# Reshaping a minibinder for a Ponticaulis cytochrome

The target was a c-type cytochrome from Ponticaulis, possibly just one domain of it.

Target sequence: MKFDLIKSAAGRGILPALALVLASCGGGSEPPRVLSEEEQAIKDQIEARRANFHDLGAAFKAVGDELRAGRPTSPTSIFSIQAIRSYAPQMASWFPEGSGPEAGFETDSLSAVWEDEDAFAQSLQDFQASVADFSAAAVANDGDAIRAQFRVVGESCESCHERFRAEE

Starting binder: EEEELEELEEEAEEILRSLLERAEDSDSGWSPEEYLKFFKRQFKKQFEENSEDYENSEELLEEFLEIIEEFFEEFAEEEEQ

Computed backbone of the complex, before any changes:
């Protein structure tokens, strides 16, 4: 039933000119275009990157909230630290070629990520190392170490952002 | 083995409850549904990393995710009181 509706719409040659011409002339920029498969894949990658950083920020904030409440070794703190640890090894894959500002989609990543590859790789390695130490503190169930490594990870985030992320 | 799975379920509910209680705090800036989605994504990742050797691990994961959603619905009903 749903499949029939999709085929019917596609098979009738719906008037894309009507939707494209009449609705799209406003807004101070070109009307929205139908994206190629390659363009859609880039957009999806950028959106996934943004979602991943949103999750990473959520996990870091959750640890910070537990620390402020005096609960550095709570199940919530430990779970959130492990969430951060799970993202860190993947982070390099979030920045494929062509997914920078030049793609024309909303992103906070600066072109330096792709233009200064050695500096970005070093910042990423520093972040990954700090997260490994953070995770080790959680495994040890060491509240004082967790507090110390929370600051180190936060500093690593800021250092990378100063060079590679647009100011909000 | 079943005792370990029950302990994992209880811990997951404890963590989710803690996260959702933070969402009620005006300082958090997080909706309850955002915390649910975040928790489910991270639970799945950690479960998969720790269950490579389990037969039927995918079915077990789906079962945990359903339990997590049921707990969320119970939490949401409590907040309406």
């Amino acid at each position: 039933m749903k499949f029939d509706l999709i085929k019917s719409a596609a098979g009738r040659g719906i008037l894309p000119a009507l939707a494209l011409v009449l609705a799209s002339c406003g807004g101070g920029s070109e009307p929205p275009r139908v994206l190629s498969e390659e363009e859609q894949a880039i957009k999806d990658q950028i959106e996934a990157r943004r979602a991943n950083f949103h999750d990473l920020g959520a996990a870091f904030k959750a640890v910070g909230d537990e620390l402020r409440a005096g609960r550095p070794t709570s199940p919530t703190s430990i779970f959130s630290i492990q969430a951060i640890r799970s993202y860190a090894p993947q982070m390099a894959s979030w920045f494929p070629e062509g997914s920078g500002p030049e793609a024309g989609f909303e992103t906070d990543s600066l072109s330096a990520v792709w233009e200064d590859e050695d500096a970005f790789a070093q910042s990423l390695q520093d972040f990954q190392a700090s997260v490994a130490d953070f995770s080790a503190a959680a495994v040890a169930n060491d509240g004082d170490a967790i507090r110390a490594q929370f600051r180190v990870v936060g500093e690593s985030c800021e250092s990378c952002h100063e060079r590679f992320r647009a100011e909000e | 083995e079943e005792e370990e799975l029950e302990e994992l379920e209880e811990e997951a509910e404890e963590i989710l409850r803690s996260l959702l209680e933070r969402a009620e705090d005006s300082d958090s800036g997080w909706s309850p549904e955002e915390y649910l989605k975040f928790f489910k994504r991270q639970f799945k990742k950690q479960f998969e990393e720790n269950s490579e050797d389990y037969e039927n691990s995918e079915e077990l994961l789906e079962e945990f995710l359903e339990i997590i959603e049921e707990f969320f619905e119970e939490f949401a009903e409590e907040e309406e009181q």

All structures and binding outcomes here were predicted by computer, and none was measured in an experiment.

## Mutant 1

Changing the binder's Ile15 to Gln and Leu19 to Asn was expected to reduce affinity sharply. From the first helix, Ile15 had rested against target Pro75, Thr76 and Phe79, and Leu19 against target Thr76. No reliable complex emerged, perhaps because polar amides covered this largely nonpolar patch poorly.

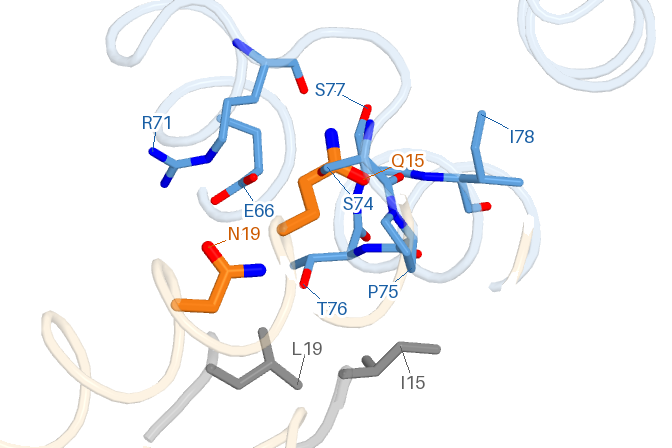
Ile15 to Gln and Leu19 to Asn, overlaid on the earlier pose near target Pro75 and Thr76, with old side chains gray, new ones orange and target residues blue. Here and below, any dashes link polar atoms that lie close in one sampled model; a bond that most other predictions lack is treated as absent in the text.

## Mutant 2

A large drop in affinity was expected from Leu19 to Lys alone. Leucine's contact with target Thr76 gave way to an uncertain binding mode, suggesting that this spot accommodated a charge badly. The starting design remained the incumbent.

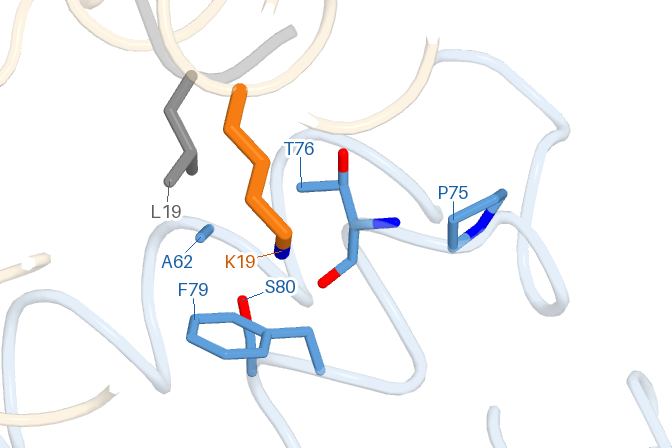
Leu19 to Lys, overlaid on the earlier pose near target Thr76 and Phe79.

## Mutant 3

Lys37 to Gly was expected to enhance affinity, and the mutant became the incumbent. Neither residue at this second-helix position held a steady contact with the target. Elsewhere, binder Arg22 gained a contact with target Ala62, and binder Glu49 formed a salt bridge with target Arg85. Any benefit was presumably indirect.

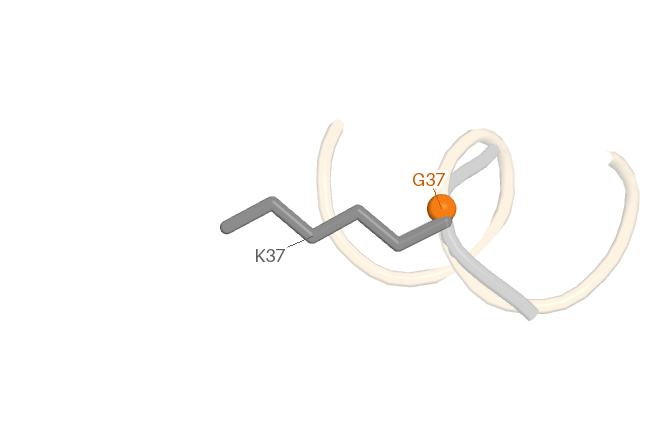
Lys37 to Gly, with no target residue near enough to draw.

## Mutant 4

With Phe39 to Leu, in the second helix, affinity was expected to fall steeply. The binder's ring had lain against target Phe79, and the mutant could not be placed dependably. Leucine is hydrophobic too, but may have offered less surface to its aromatic partner.

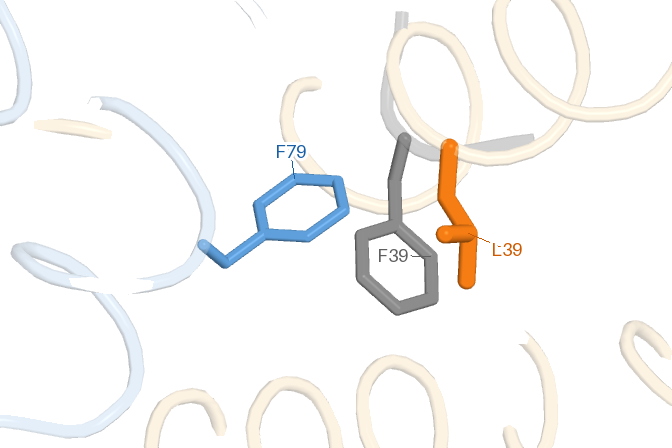
Phe39 to Leu beside target Phe79.

## Mutant 5

Together, Trp30 to Phe and Gln42 to Asn were expected to enhance affinity, and both were kept. In the incumbent, the binder's loop residue Trp30 touched only target Ala58, whereas Phe30 also reached target His54, Gly57 and Lys61. In the second helix, Asn42 retained glutamine's contacts with target Phe79 and Ala83 but lost its hydrogen bond to target Tyr87.

The binder also shifted. Its Tyr35 met target Ala58 and its Phe38 reached target Phe79 and Ala83, while its Arg22 lost contact with target Ala62 and a salt bridge to target Asp65. The smaller side chains may have allowed a snugger fit, though neither was tested alone.

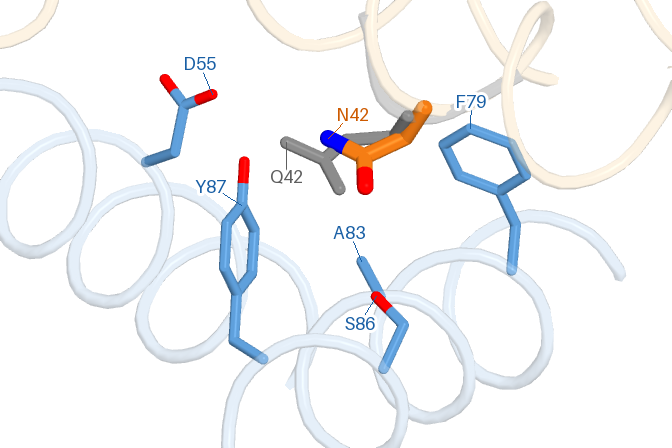
Gln42 to Asn among target Phe79, Ala83 and Tyr87.

## Mutant 6

Arg22 to Lys with Phe75 to Ile was expected to enhance affinity, giving a new incumbent. In the first helix, Arg22 had leaned on target Asp65. Lys22 touched target Ala62, Asp65 and Glu66 and formed a salt bridge with the last, though it too sat near the positive target Arg71. Binder position 75, in the third helix, had no steady target contact either way. The salt bridge was a plausible but unproven source of the gain.

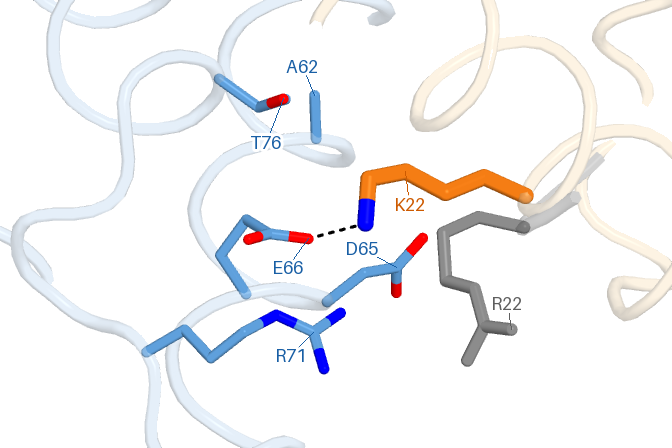
Arg22 to Lys near target Asp65, Glu66 and Arg71.

## Mutant 7

The pairing of Leu19 to Glu and Gln46 to Ala was expected to reduce affinity greatly. It put a charge where leucine had met target Thr76, and removed a second-helix side chain that both touched target Phe79 and hydrogen-bonded to its backbone. Either could explain why no convincing complex formed.

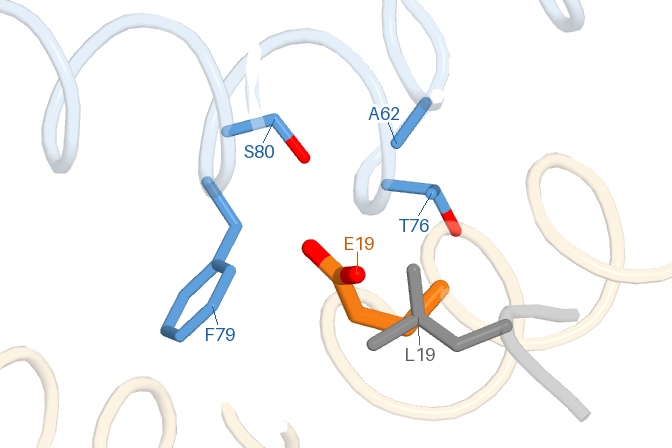
Leu19 to Glu, overlaid on the earlier pose near target Thr76 and Phe79.

## Mutant 8

Lys45 to Val was expected to leave affinity about the same, and the incumbent stayed. This second-helix lysine had only grazed target Ser86, Tyr87 and Gln90. The binder moved, and valine brushed just target Ser86, consistent with a peripheral position that contributed little.

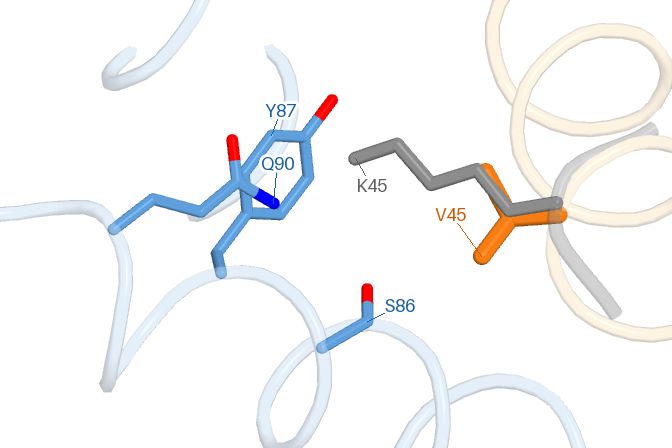
Lys45 to Val near target Ser86, Tyr87 and Gln90.

## Mutant 9

Affinity was expected to plunge with Ile15 to Lys, Lys22 to Arg and Phe30 to Tyr. No trustworthy pose remained. Arginine had been tolerated earlier, so the likelier causes were the new charge facing target Pro75, Thr76 and Phe79, or the added hydroxyl on the ring that had covered target Gly57 and Ala58.

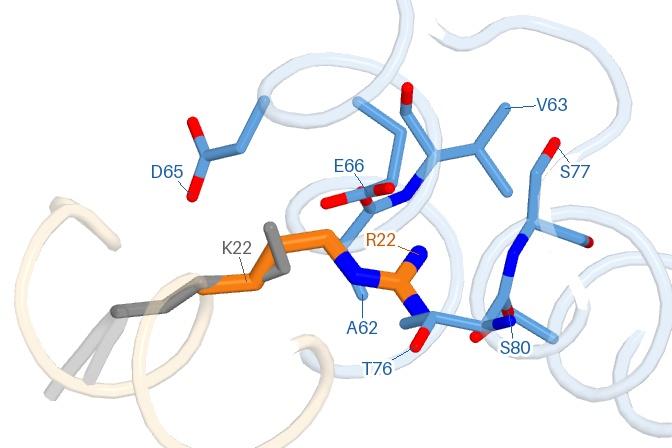
Lys22 to Arg, overlaid on the earlier pose near target Ala62, Asp65 and Glu66.

## Mutant 10

Combining Lys45 to Val with Gln46 to Tyr was expected to reduce affinity. The binder shifted, with Val45 again skimming target Ser86. Tyr46 still touched target Phe79 but lacked glutamine's hydrogen bond to the backbone. Since valine alone had been neutral, that missing bond was a reasonable suspect.

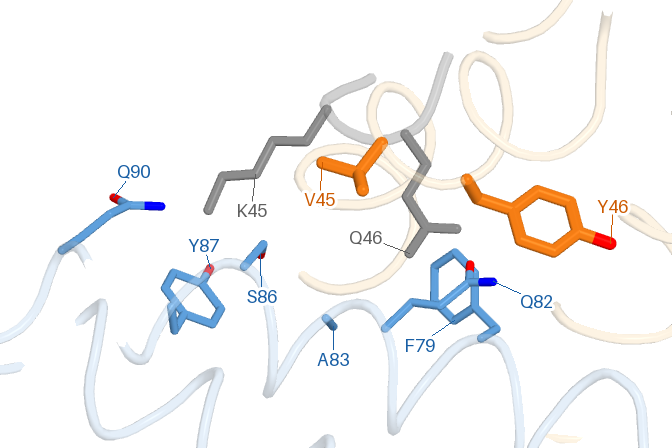
Gln46 to Tyr and Lys45 to Val near target Phe79, Ser86 and Tyr87.

## Mutant 11

Phe38 to Arg brought a large expected reduction in affinity. From the second helix, the ring had spanned two target helices, touching Asp55, Ala58 and Ala59 on one and Phe79 and Ala83 on the other. Arginine left the complex ill defined, probably because this mostly nonpolar site disfavored a charge despite the nearby aspartate.

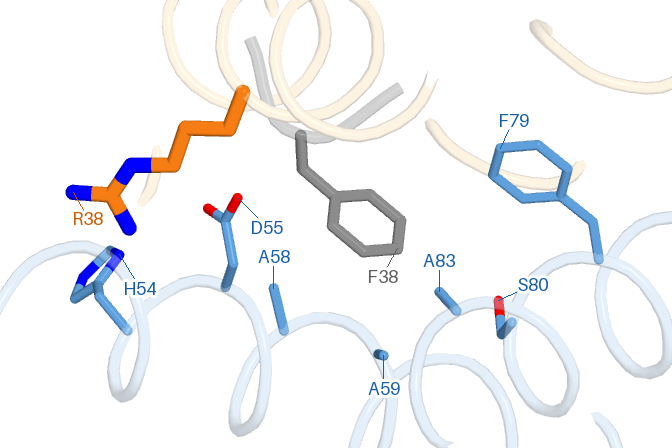
Phe38 to Arg, overlaid on the earlier pose near target Asp55, Ala58 and Phe79.

## Mutant 12

The mutant carrying Glu14 to Asp, Ser18 to Tyr and Tyr35 to Asp was expected to lose much of its affinity. In the binder's first helix, Glu14 had touched target Pro75 and Ser18 had hydrogen-bonded to target Thr76. Binder Tyr35 had covered target Ala58. No credible pose was found, and crowding at position 18 or the charge at 35 could each have contributed.

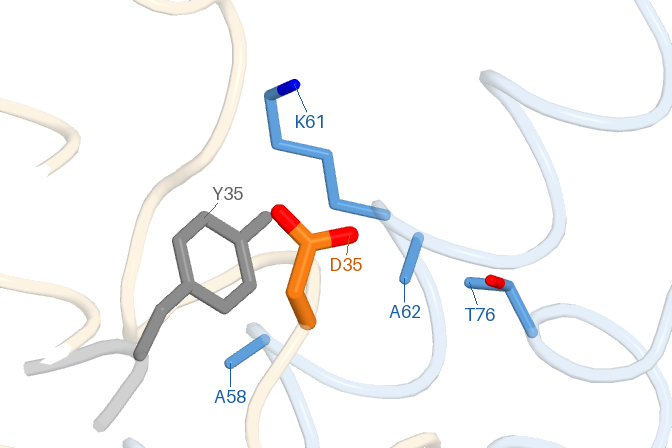
Tyr35 to Asp, overlaid on the earlier pose near target Ala58, Lys61 and Ala62.

## Mutant 13

Glu14 to Ile, Leu19 to Tyr and Gln46 to Leu were jointly expected to reduce affinity. Ile14 gave up target Pro75 and only brushed target Thr76. Tyr19 reached beyond target Thr76 to Ala62 and Phe79, and hydrogen-bonded to target Ser80. Leu46 met target Phe79 and Gln82 without the backbone hydrogen bond.

As the binder moved, its Glu11 left target Pro75 and its Phe38 left target Phe79. These losses apparently outweighed the new contacts.

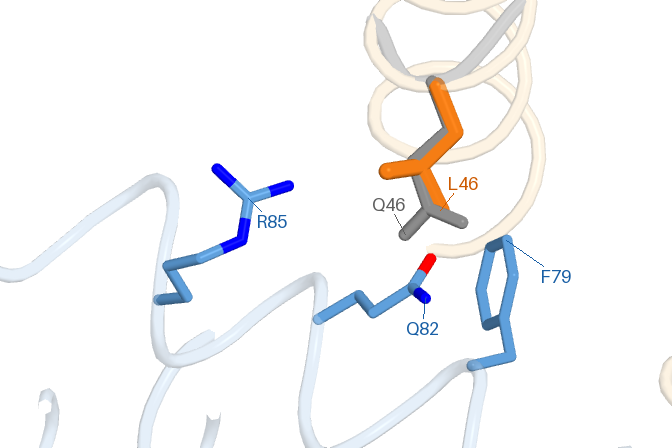
Gln46 to Leu near target Phe79 and Gln82, with the old binder overlaid on the new pose.

## Mutant 14

A severe reduction in affinity was expected for Lys22 to Glu, Phe38 to Leu and Phe39 to Tyr. The first reversed a charge that had paired with target Glu66, and the others altered rings resting on target Phe79. The pose became unreliable, and repulsion could not be separated from poorer packing as the cause.

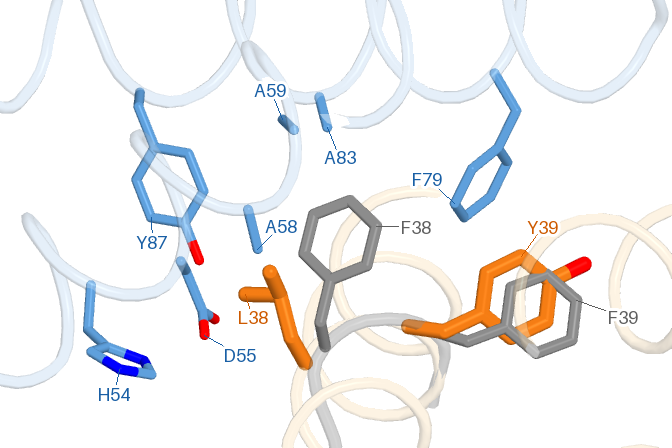
Phe38 to Leu and Phe39 to Tyr, overlaid on the earlier pose near target Ala58, Phe79 and Ala83.

## Mutant 15

Asp25 to Arg, Glu34 to Asp and Phe72 to Tyr were expected to enhance affinity, and all three passed into the incumbent. In the second helix, Glu34 had scarcely met target His54, while the shorter Asp34 sat against it and formed a hydrogen bond. Binder positions 25 and 72, in the first and third helices, had no steady target contact before or after. A better-placed carboxylate may have helped, but its effect was not isolated.

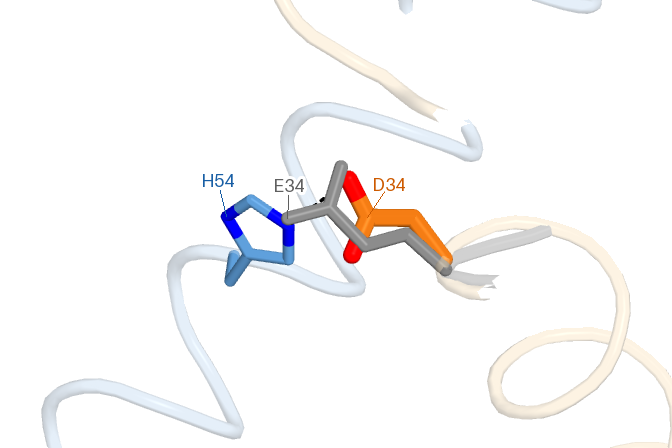
Glu34 to Asp beside target His54, with the old binder overlaid on the new pose.

## Mutant 16

Phe39 to Leu with Glu48 to Leu was expected to reduce affinity. This time Leu39 stayed against target Phe79, while binder position 48, in the second helix, remained without a steady target contact. Leucine again seemed a poorer partner than phenylalanine, though the contacts did not explain why the penalty was milder than in mutant 4.

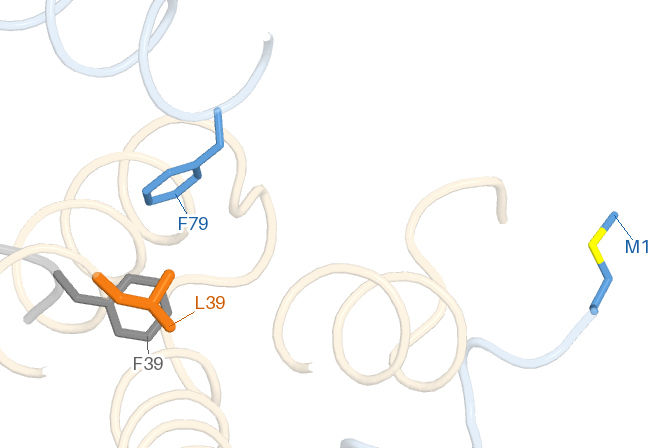
Phe39 to Leu with target Phe79 and Met1.

## What this target wants

Mutant 15 was the best design, with a confidently modelled interface and far better predicted affinity than the start. It carried Arg22 to Lys, Asp25 to Arg, Trp30 to Phe, Glu34 to Asp, Lys37 to Gly, Gln42 to Asn, Phe72 to Tyr and Phe75 to Ile.

Final binder: EEEELEELEEEAEEILRSLLEKAERSDSGFSPEDYLGFFKRNFKKQFEENSEDYENSEELLEEFLEIIEEFYEEIAEEEEQ

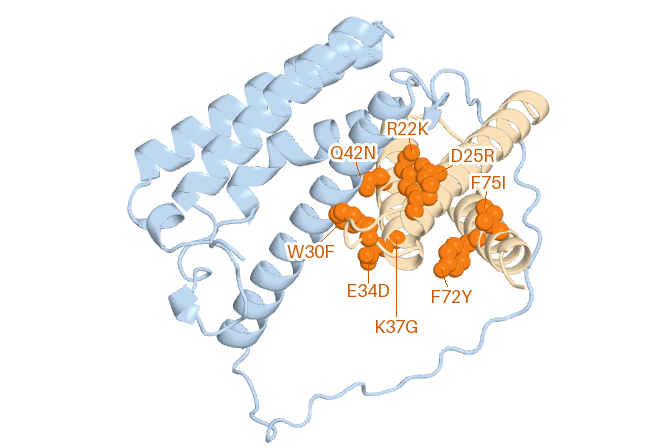
The final complex, with the target pale blue, the binder pale orange and side chains that differ from the start as orange spheres.

The predictions favored a hydrophobic center: binder Ile15 and Leu19 over target Thr76, and binder Phe38 and Phe39 against target Phe79. Single substitutions supported Leu19, Phe38 and Phe39 directly. Binder Phe30 and Tyr35 extended the aromatic cover over target Ala58.

Around that center, the favored design placed polar side chains with specific partners. Binder Ser18 hydrogen-bonded to target Thr76 and Glu66, binder Asp34 to target His54, and binder Gln46 to the backbone of target Phe79, while the compact binder Asn42 fitted against target Ala83. Binder Lys22, Arg41 and Glu49 formed salt bridges with target Glu66, Asp55 and Arg85, respectively. Binder position 45 tolerated valine, and glycine at 37 helped without a steady contact.

The predictions argued against charges at binder positions 19 and 38, and against leucine at 39. More tentatively, since these came with other substitutions, they disfavored polar residues at 15, bulk at 18, an acid at 22 or 35, and giving up the hydrogen bond at 46.